Reading a nanobody interface on V-type ATP synthase subunit F

Target, bacterial V-type ATP synthase subunit F (possibly one domain of it): MAYRMVVITDPETATGFRLAGVEVREADSPQAAFEHLRALLPLDYGLVAVNEDLLKGTEEERARLLRDRDLPIVVPFPAAKAEMETGEAYIARLVKEHIGFYVKLR
Starting binder, a nanobody: QVQLQESGGGLVQPGGSLRLSCAASGSVSTILTMGWYRQPPGKQREWVATINTGGTTAYADSVKGRFAISRDNAKNTVYLQMNDLKPEDTAVYYCNADTEREMSWGQGTQVTVSS

The site lies mostly on one target helix, with Q31, A32, E35, H36, R38, A39 and L41, and runs into the loop residues P42 and L43. R18, the strand residues V24, R25 and E26, and L65 and R69 lie around it. It is a mixed surface: greasy patches at A32, A39, L41 and P42 sit among charged residues such as E35 and R38.

In the starting binder, T33 in CDR1 packs on target R38. In CDR3, N96 rests on P42 and M103 covers L41 and P42. The framework adds Y37, W47 and W105 around H36, A39, P42 and L43, while D61 forms a salt bridge with R18. Binder numbering simply counts along the chain.

All structures and binding effects here are computed predictions; none has been measured in a laboratory. Each design changes the template, meaning the best design so far, and replaces it only if predicted to bind better.

1. Problem: Would you expect T50->S/E100->D, in CDR2 and CDR3, to destabilise the binder–target complex? Solution: Yes, the complex is likely destabilised, so the template stays. T50 only grazes target A39 and E100 has no steady partner. The model finds no reliable pose for the variant, and with both mutations so conservative, the contacts offer no clear reason for the loss.

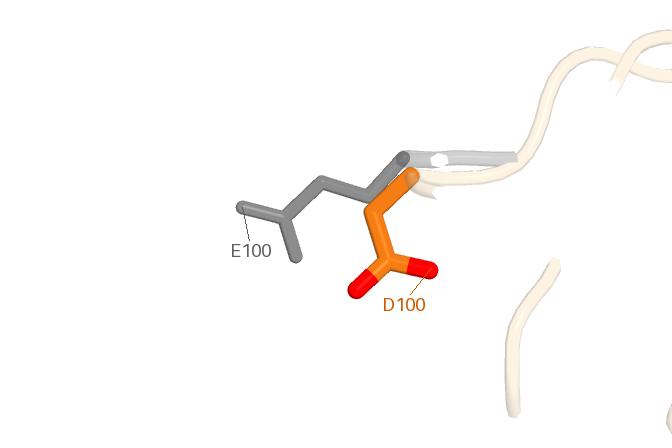
E100->D in close-up, the old side chain gray and the new one orange, laid onto the template's pose, with no target residue (blue) near enough to be drawn. Throughout, dashed lines are the polar contacts of just the one model drawn; the discussion ignores those that don't recur across predictions.

2. Problem: Is binding impaired by N96->L/D98->L, both in CDR3? Solution: Yes, severely impaired by prediction, and the template is kept. N96 packs on target P42, and D98 lies at the edge of R38. The variant's placement is too uncertain to show new contacts. One plausible cause is that leucine at 98 removes a negative charge near the positive R38, but the two mutations are not separated.

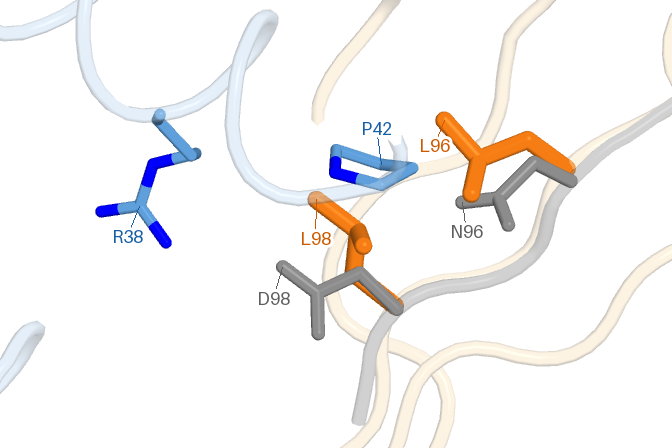
N96->L and D98->L laid onto the template's pose, with target residues R38 and P42 drawn.

3. Problem: Does the V28->T/M103->E variant, changed in CDR1 and CDR3, hold on to the target more tightly? Solution: Seemingly not; its predicted grip loosens greatly, and the template stands. V28 has no steady contact, whereas M103 packs on target L41 and P42. Glutamate would put a charge against that greasy pair, which probably suits it poorly. No dependable pose emerges to confirm this.

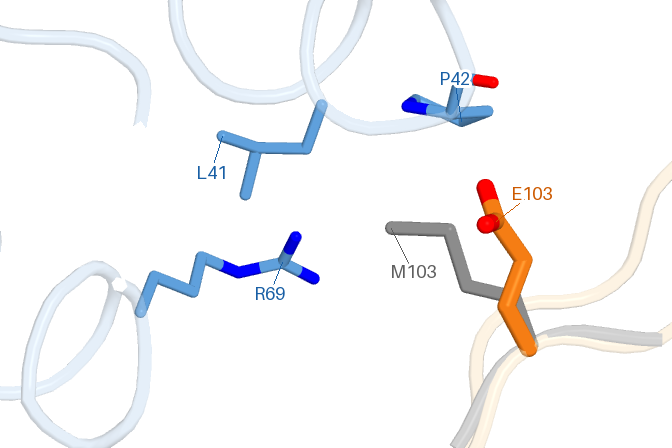
M103->E laid onto the template's pose, with target residues L41, P42 and R69 drawn.

4. Problem: Would you expect A58->V/N96->H, in CDR2 and CDR3, to destabilise the complex? Solution: No, the complex is likely stabilised, and both mutations enter the template. A58 touches nothing steadily, but V58 packs on target A32, E35 and H36. H96 stays on P42, as N96 did. Elsewhere, W47 reaches R25, and N52 hydrogen-bonds to E35. The larger aliphatic side chain at 58 probably helps by covering more of the helix, though the share owed to H96 is unknown.

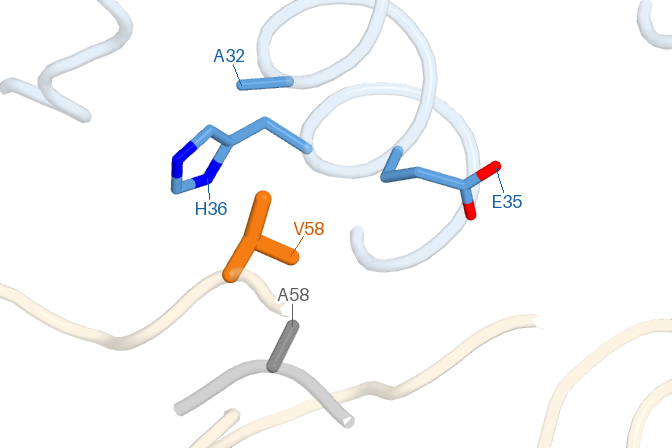
A58->V in close-up, with target residues A32, E35 and H36 drawn.

5. Problem: Is binding impaired by L32->K/V58->I, in CDR1 and CDR2? Solution: Not at all; it is predicted to be enhanced, and the template now carries K32 and I58. Position 32 merely brushes target R38 before and after. I58 packs on E35 and H36, without the steady contact to A32 that V58 had. The contact list therefore does not explain the gain, and neither mutation can claim it alone.

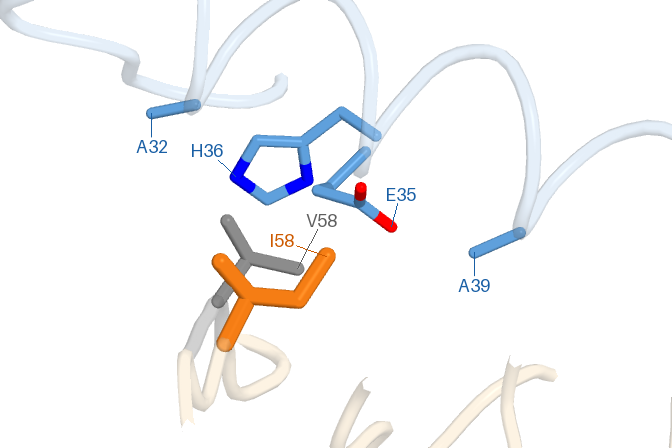
V58->I in close-up, with target residues A32, E35, H36 and A39 drawn.

6. Problem: Does the I58->Y/Y59->R variant, with two neighbouring changes in CDR2, hold on more tightly? Solution: Seemingly not; the predicted grip becomes much weaker, and the template is unchanged. The binder adopts a different pose. Y58 leaves E35 and H36 to pack on target L43 and D44, with a hydrogen bond to D44, while R59 loses the slight touch Y59 had on H36. Tyrosine is probably too bulky for the place isoleucine fills, although R59 may contribute.

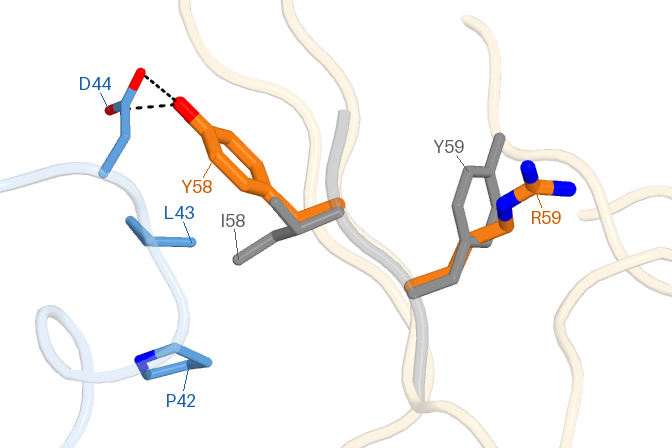
I58->Y and Y59->R in the new pose, with the old binder laid onto it and target residues P42, L43 and D44 drawn.

7. Problem: Would you expect K32->L/Y59->Q, in CDR1 and CDR2, to destabilise the complex? Solution: No, complex stability likely stays about the same, and the template is not replaced. L32 skims target R38 just as K32 does. Q59 gives up a faint touch on H36. Both side chains seem to sit at the rim, where little depends on their chemistry.

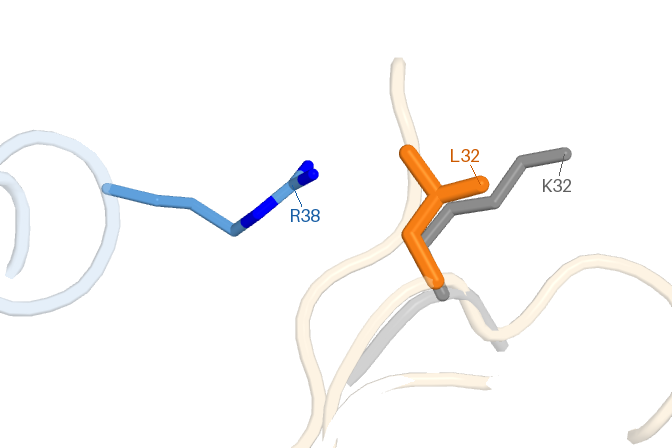
K32->L in close-up, with target residue R38 drawn.

8. Problem: Is binding impaired by T33->D/D98->W, in CDR1 and CDR3? Solution: Yes, badly impaired in the model, so the template remains. This happens despite added contacts: D33 forms a salt bridge with target R38, and W98 packs on R38, L41 and L65. But D33 also brings a negative charge close to the negative E35, and that repulsion may outweigh the gains. The pair does not show which mutation does more harm.

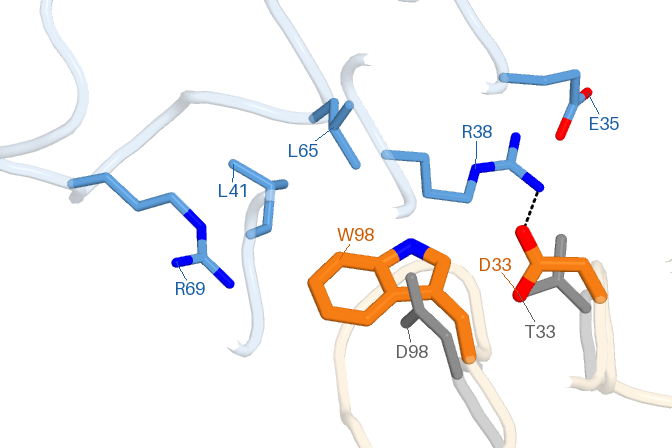
T33->D and D98->W in close-up, with target residues E35, R38, L41, L65 and R69 drawn.

9. Problem: Does the N52->F/H96->F variant, changed in CDR2 and CDR3, hold on to the target more tightly? Solution: Seemingly not; a large loss of grip is predicted, and the template stays. N52 packs on target E35 and hydrogen-bonds to it, while H96 packs on P42. Phenylalanine's side chain cannot form that hydrogen bond, a likely part of the problem. The variant's own contacts cannot be read with any confidence.

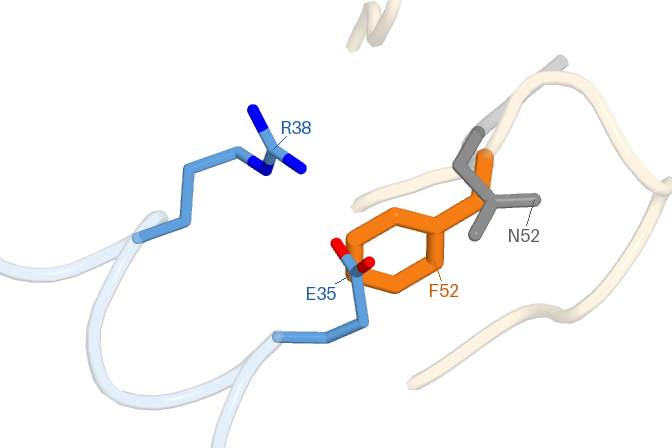
N52->F laid onto the template's pose, with target residues E35 and R38 drawn.

10. Problem: Would you expect E100->W/M103->A, both in CDR3, to destabilise the complex? Solution: Yes, the complex is likely destabilised, and strongly; the template holds. E100 only skirts target R38 and R64, but M103 packs on L41 and P42. Alanine is much smaller than methionine and probably leaves that greasy patch poorly covered. The tryptophan may also do harm, and the modelled position is too unsure to tell.

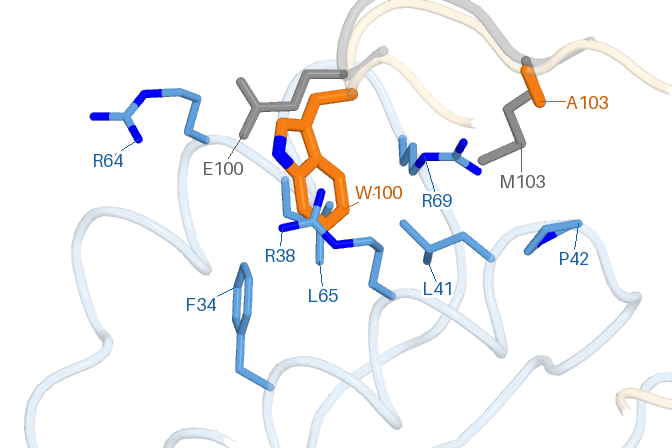
E100->W and M103->A laid onto the template's pose, with target residues F34, R38, L41, P42, R64, L65 and R69 drawn.

11. Problem: Is binding impaired by T50->S/E100->D, the pair from design 1, now placed on a template with K32, I58 and H96? Solution: Not at all; it is predicted to be enhanced, and S50 and D100 join the template. S50 still just grazes target A39, but D100 forms a salt bridge with R38, where E100 had only a passing touch. T33 gains hydrogen bonds to E35 and R38. R45 loses its packing on L43, and D61 is no longer close to the like-charged E26. The opposite charges of D100 and R38 plausibly help. Why the pair fails on one background and succeeds on another is not settled by the contacts.

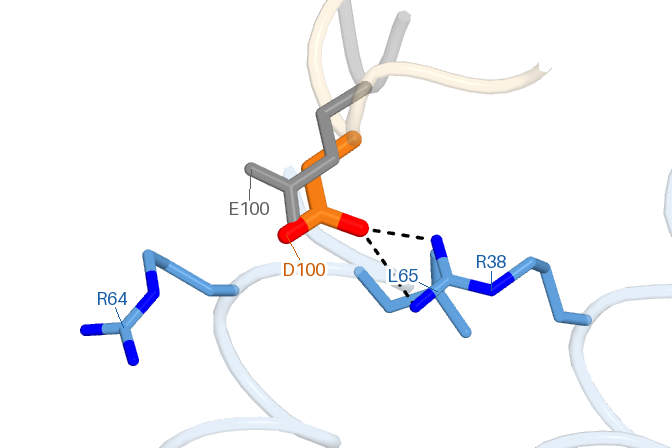
E100->D in close-up on the later template, with target residues R38, R64 and L65 drawn.

12. Problem: Does the Y59->F/D100->S variant, changed in CDR2 and CDR3, hold on more tightly? Solution: Seemingly not; its predicted grip stays similar, and the template keeps Y59 and D100. F59 brushes target H36 as lightly as Y59 does. S100 swaps the salt bridge with R38 for a hydrogen bond. A small polar side chain at 100 may be enough to keep a useful link to the arginine.

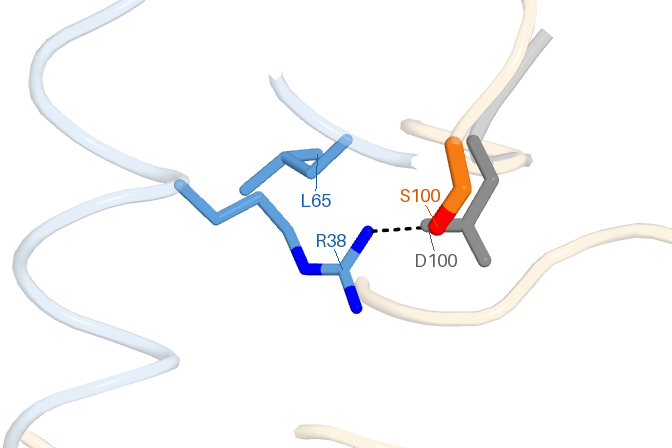
D100->S in close-up, with target residues R38 and L65 drawn.

13. Problem: Would you expect N52->Y/I58->L, both in CDR2, to destabilise the complex? Solution: Yes, the complex is likely destabilised by a wide margin, and the template stays. Y52 still packs on target E35 but loses the hydrogen bond, and L58 drops A32 while keeping E35 and H36. T33 loses its contacts with E35 and its hydrogen bond to R38. New contacts from Q44 and R45 to R4, and from Q44 to D44, do not make up for this. The lost polar links to E35 are a reasonable suspect, with the two mutations' shares unresolved.

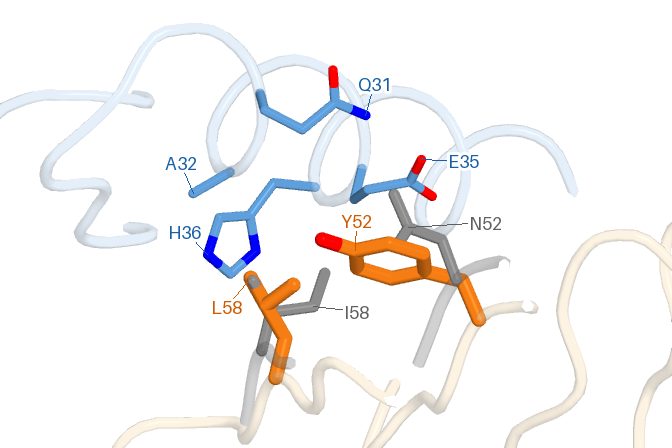
N52->Y and I58->L in close-up, with target residues Q31, A32, E35 and H36 drawn.

14. Problem: Is binding impaired by I58->T/D100->H, in CDR2 and CDR3? Solution: Yes, heavily impaired by prediction, leaving the template as it is. T58 keeps only a slight touch on target E35, losing A32 and H36, and H100 has no steady partner in place of the salt bridge with R38. T33 and N52 also lose contacts with E35, while R45 regains L43. Threonine is smaller and more polar than isoleucine, so it probably covers the helix less well; H100 may add to the damage.

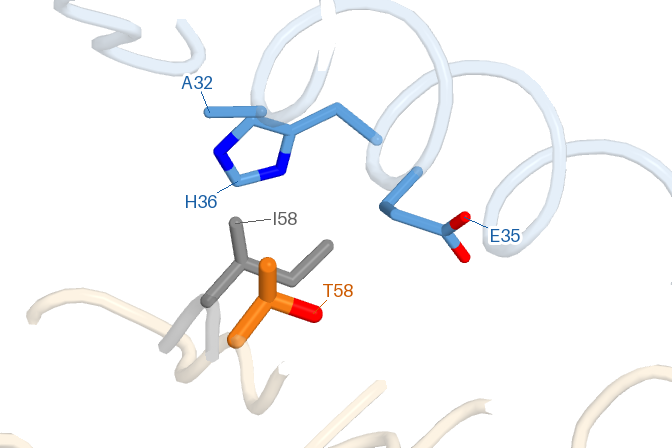
I58->T in close-up, with target residues A32, E35 and H36 drawn.

15. Problem: Does the S50->N/I58->N variant, with both changes in CDR2, hold on to the target more tightly? Solution: Seemingly not; its grip is expected to loosen greatly, and the template is retained. S50 barely meets target A39, but I58 packs on A32, E35 and H36. Asparagine at 58 swaps a greasy side chain for a polar one, a likely weakness. The model is too unsure of the pose to say more, or to clear N50 of blame.

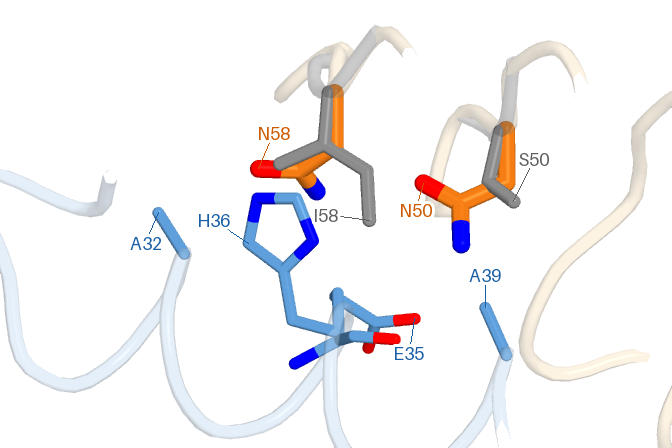
S50->N and I58->N laid onto the template's pose, with target residues A32, E35, H36 and A39 drawn.

16. Problem: Would you expect I58->V/Y59->W, neighbours in CDR2, to destabilise the complex? Solution: No, complex stability likely stays about the same, and the template does not change. V58 packs on target A32, E35 and H36, exactly the residues I58 covers. W59 remains a light touch on H36. Valine, also aliphatic and only a little smaller, seems able to stand in for isoleucine.

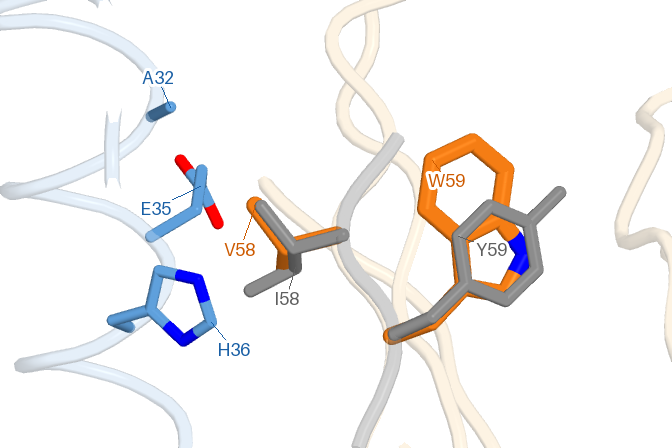
I58->V and Y59->W in close-up, with target residues A32, E35 and H36 drawn.

17. Problem: Is binding impaired by D98->N/D100->E, both in CDR3? Solution: Yes, severely impaired in the prediction, so the template is kept. In the template, D98 and D100 each form a salt bridge with target R38. Asparagine is neutral and cannot form one, which probably hurts at 98. Glutamate keeps its charge at 100 but is longer, and its effect cannot be separated. No trustworthy pose is available for the pair.

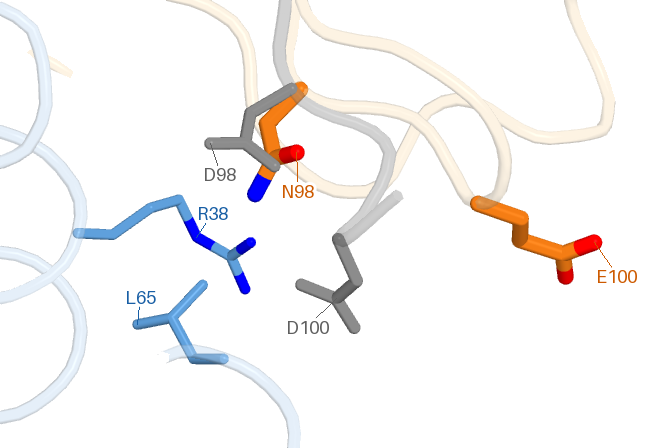
D98->N and D100->E laid onto the template's pose, with target residues R38 and L65 drawn.

18. Problem: Does the I58->A/D100->S variant, changed in CDR2 and CDR3, hold on more tightly? Solution: Seemingly not; a much looser grip is predicted, and the template stays. I58 packs on target A32, E35 and H36, and D100 bridges to R38. Since D100->S beside Y59->F leaves binding about level in design 12, suspicion falls on I58->A: alanine is probably too small to cover the helix. The two mutations could still be worse together, and the uncertain pose cannot decide it.

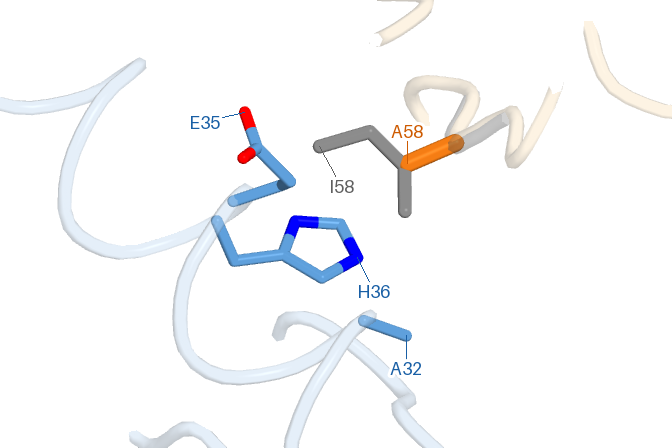
I58->A laid onto the template's pose, with target residues A32, E35 and H36 drawn.

The best design overall is the template set by design 11. It differs from the start by L32->K, T50->S, A58->I, N96->H and E100->D, and is predicted to bind far better.

Best binder: QVQLQESGGGLVQPGGSLRLSCAASGSVSTIKTMGWYRQPPGKQREWVASINTGGTTIYADSVKGRFAISRDNAKNTVYLQMNDLKPEDTAVYYCHADTDREMSWGQGTQVTVSS

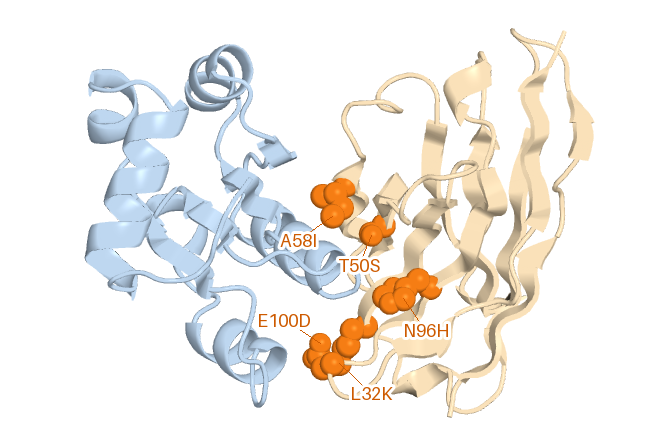
The whole final complex, with the target pale blue, the binder pale orange and the side chains that differ from the start shown as orange spheres.

What does this target want from a binder? The predictions favor a mid-sized aliphatic side chain at 58, lying over target A32, E35 and H36. Valine and isoleucine both serve; alanine, threonine, asparagine, leucine and tyrosine all appear in much weaker designs, though always with a second mutation.

Around R38, they favor negative charge from CDR3. Aspartate at 98 is best kept, since leucine, tryptophan and asparagine each feature in a steep loss. Position 100 is more forgiving: aspartate works in the final background and serine holds level, while histidine, tryptophan and a return to glutamate occur only in failing pairs.

For E35, keep asparagine at 52 and threonine at 33, which both hydrogen-bond to it. Phenylalanine or tyrosine at 52, and an acid at 33, accompany large losses. At the greasy end, methionine at 103 covers L41 and P42, and neither glutamate nor alanine looks a safe replacement. Histidine at 96 suits P42 in the best design, while leucine and phenylalanine there come only in poor pairs.

Positions 32 and 59 matter less: lysine and leucine look interchangeable at 32, as do tyrosine, glutamine, phenylalanine and tryptophan at 59. Finally, retest small changes when the background shifts, because T50->S/E100->D is predicted to hurt the first template and help a later one.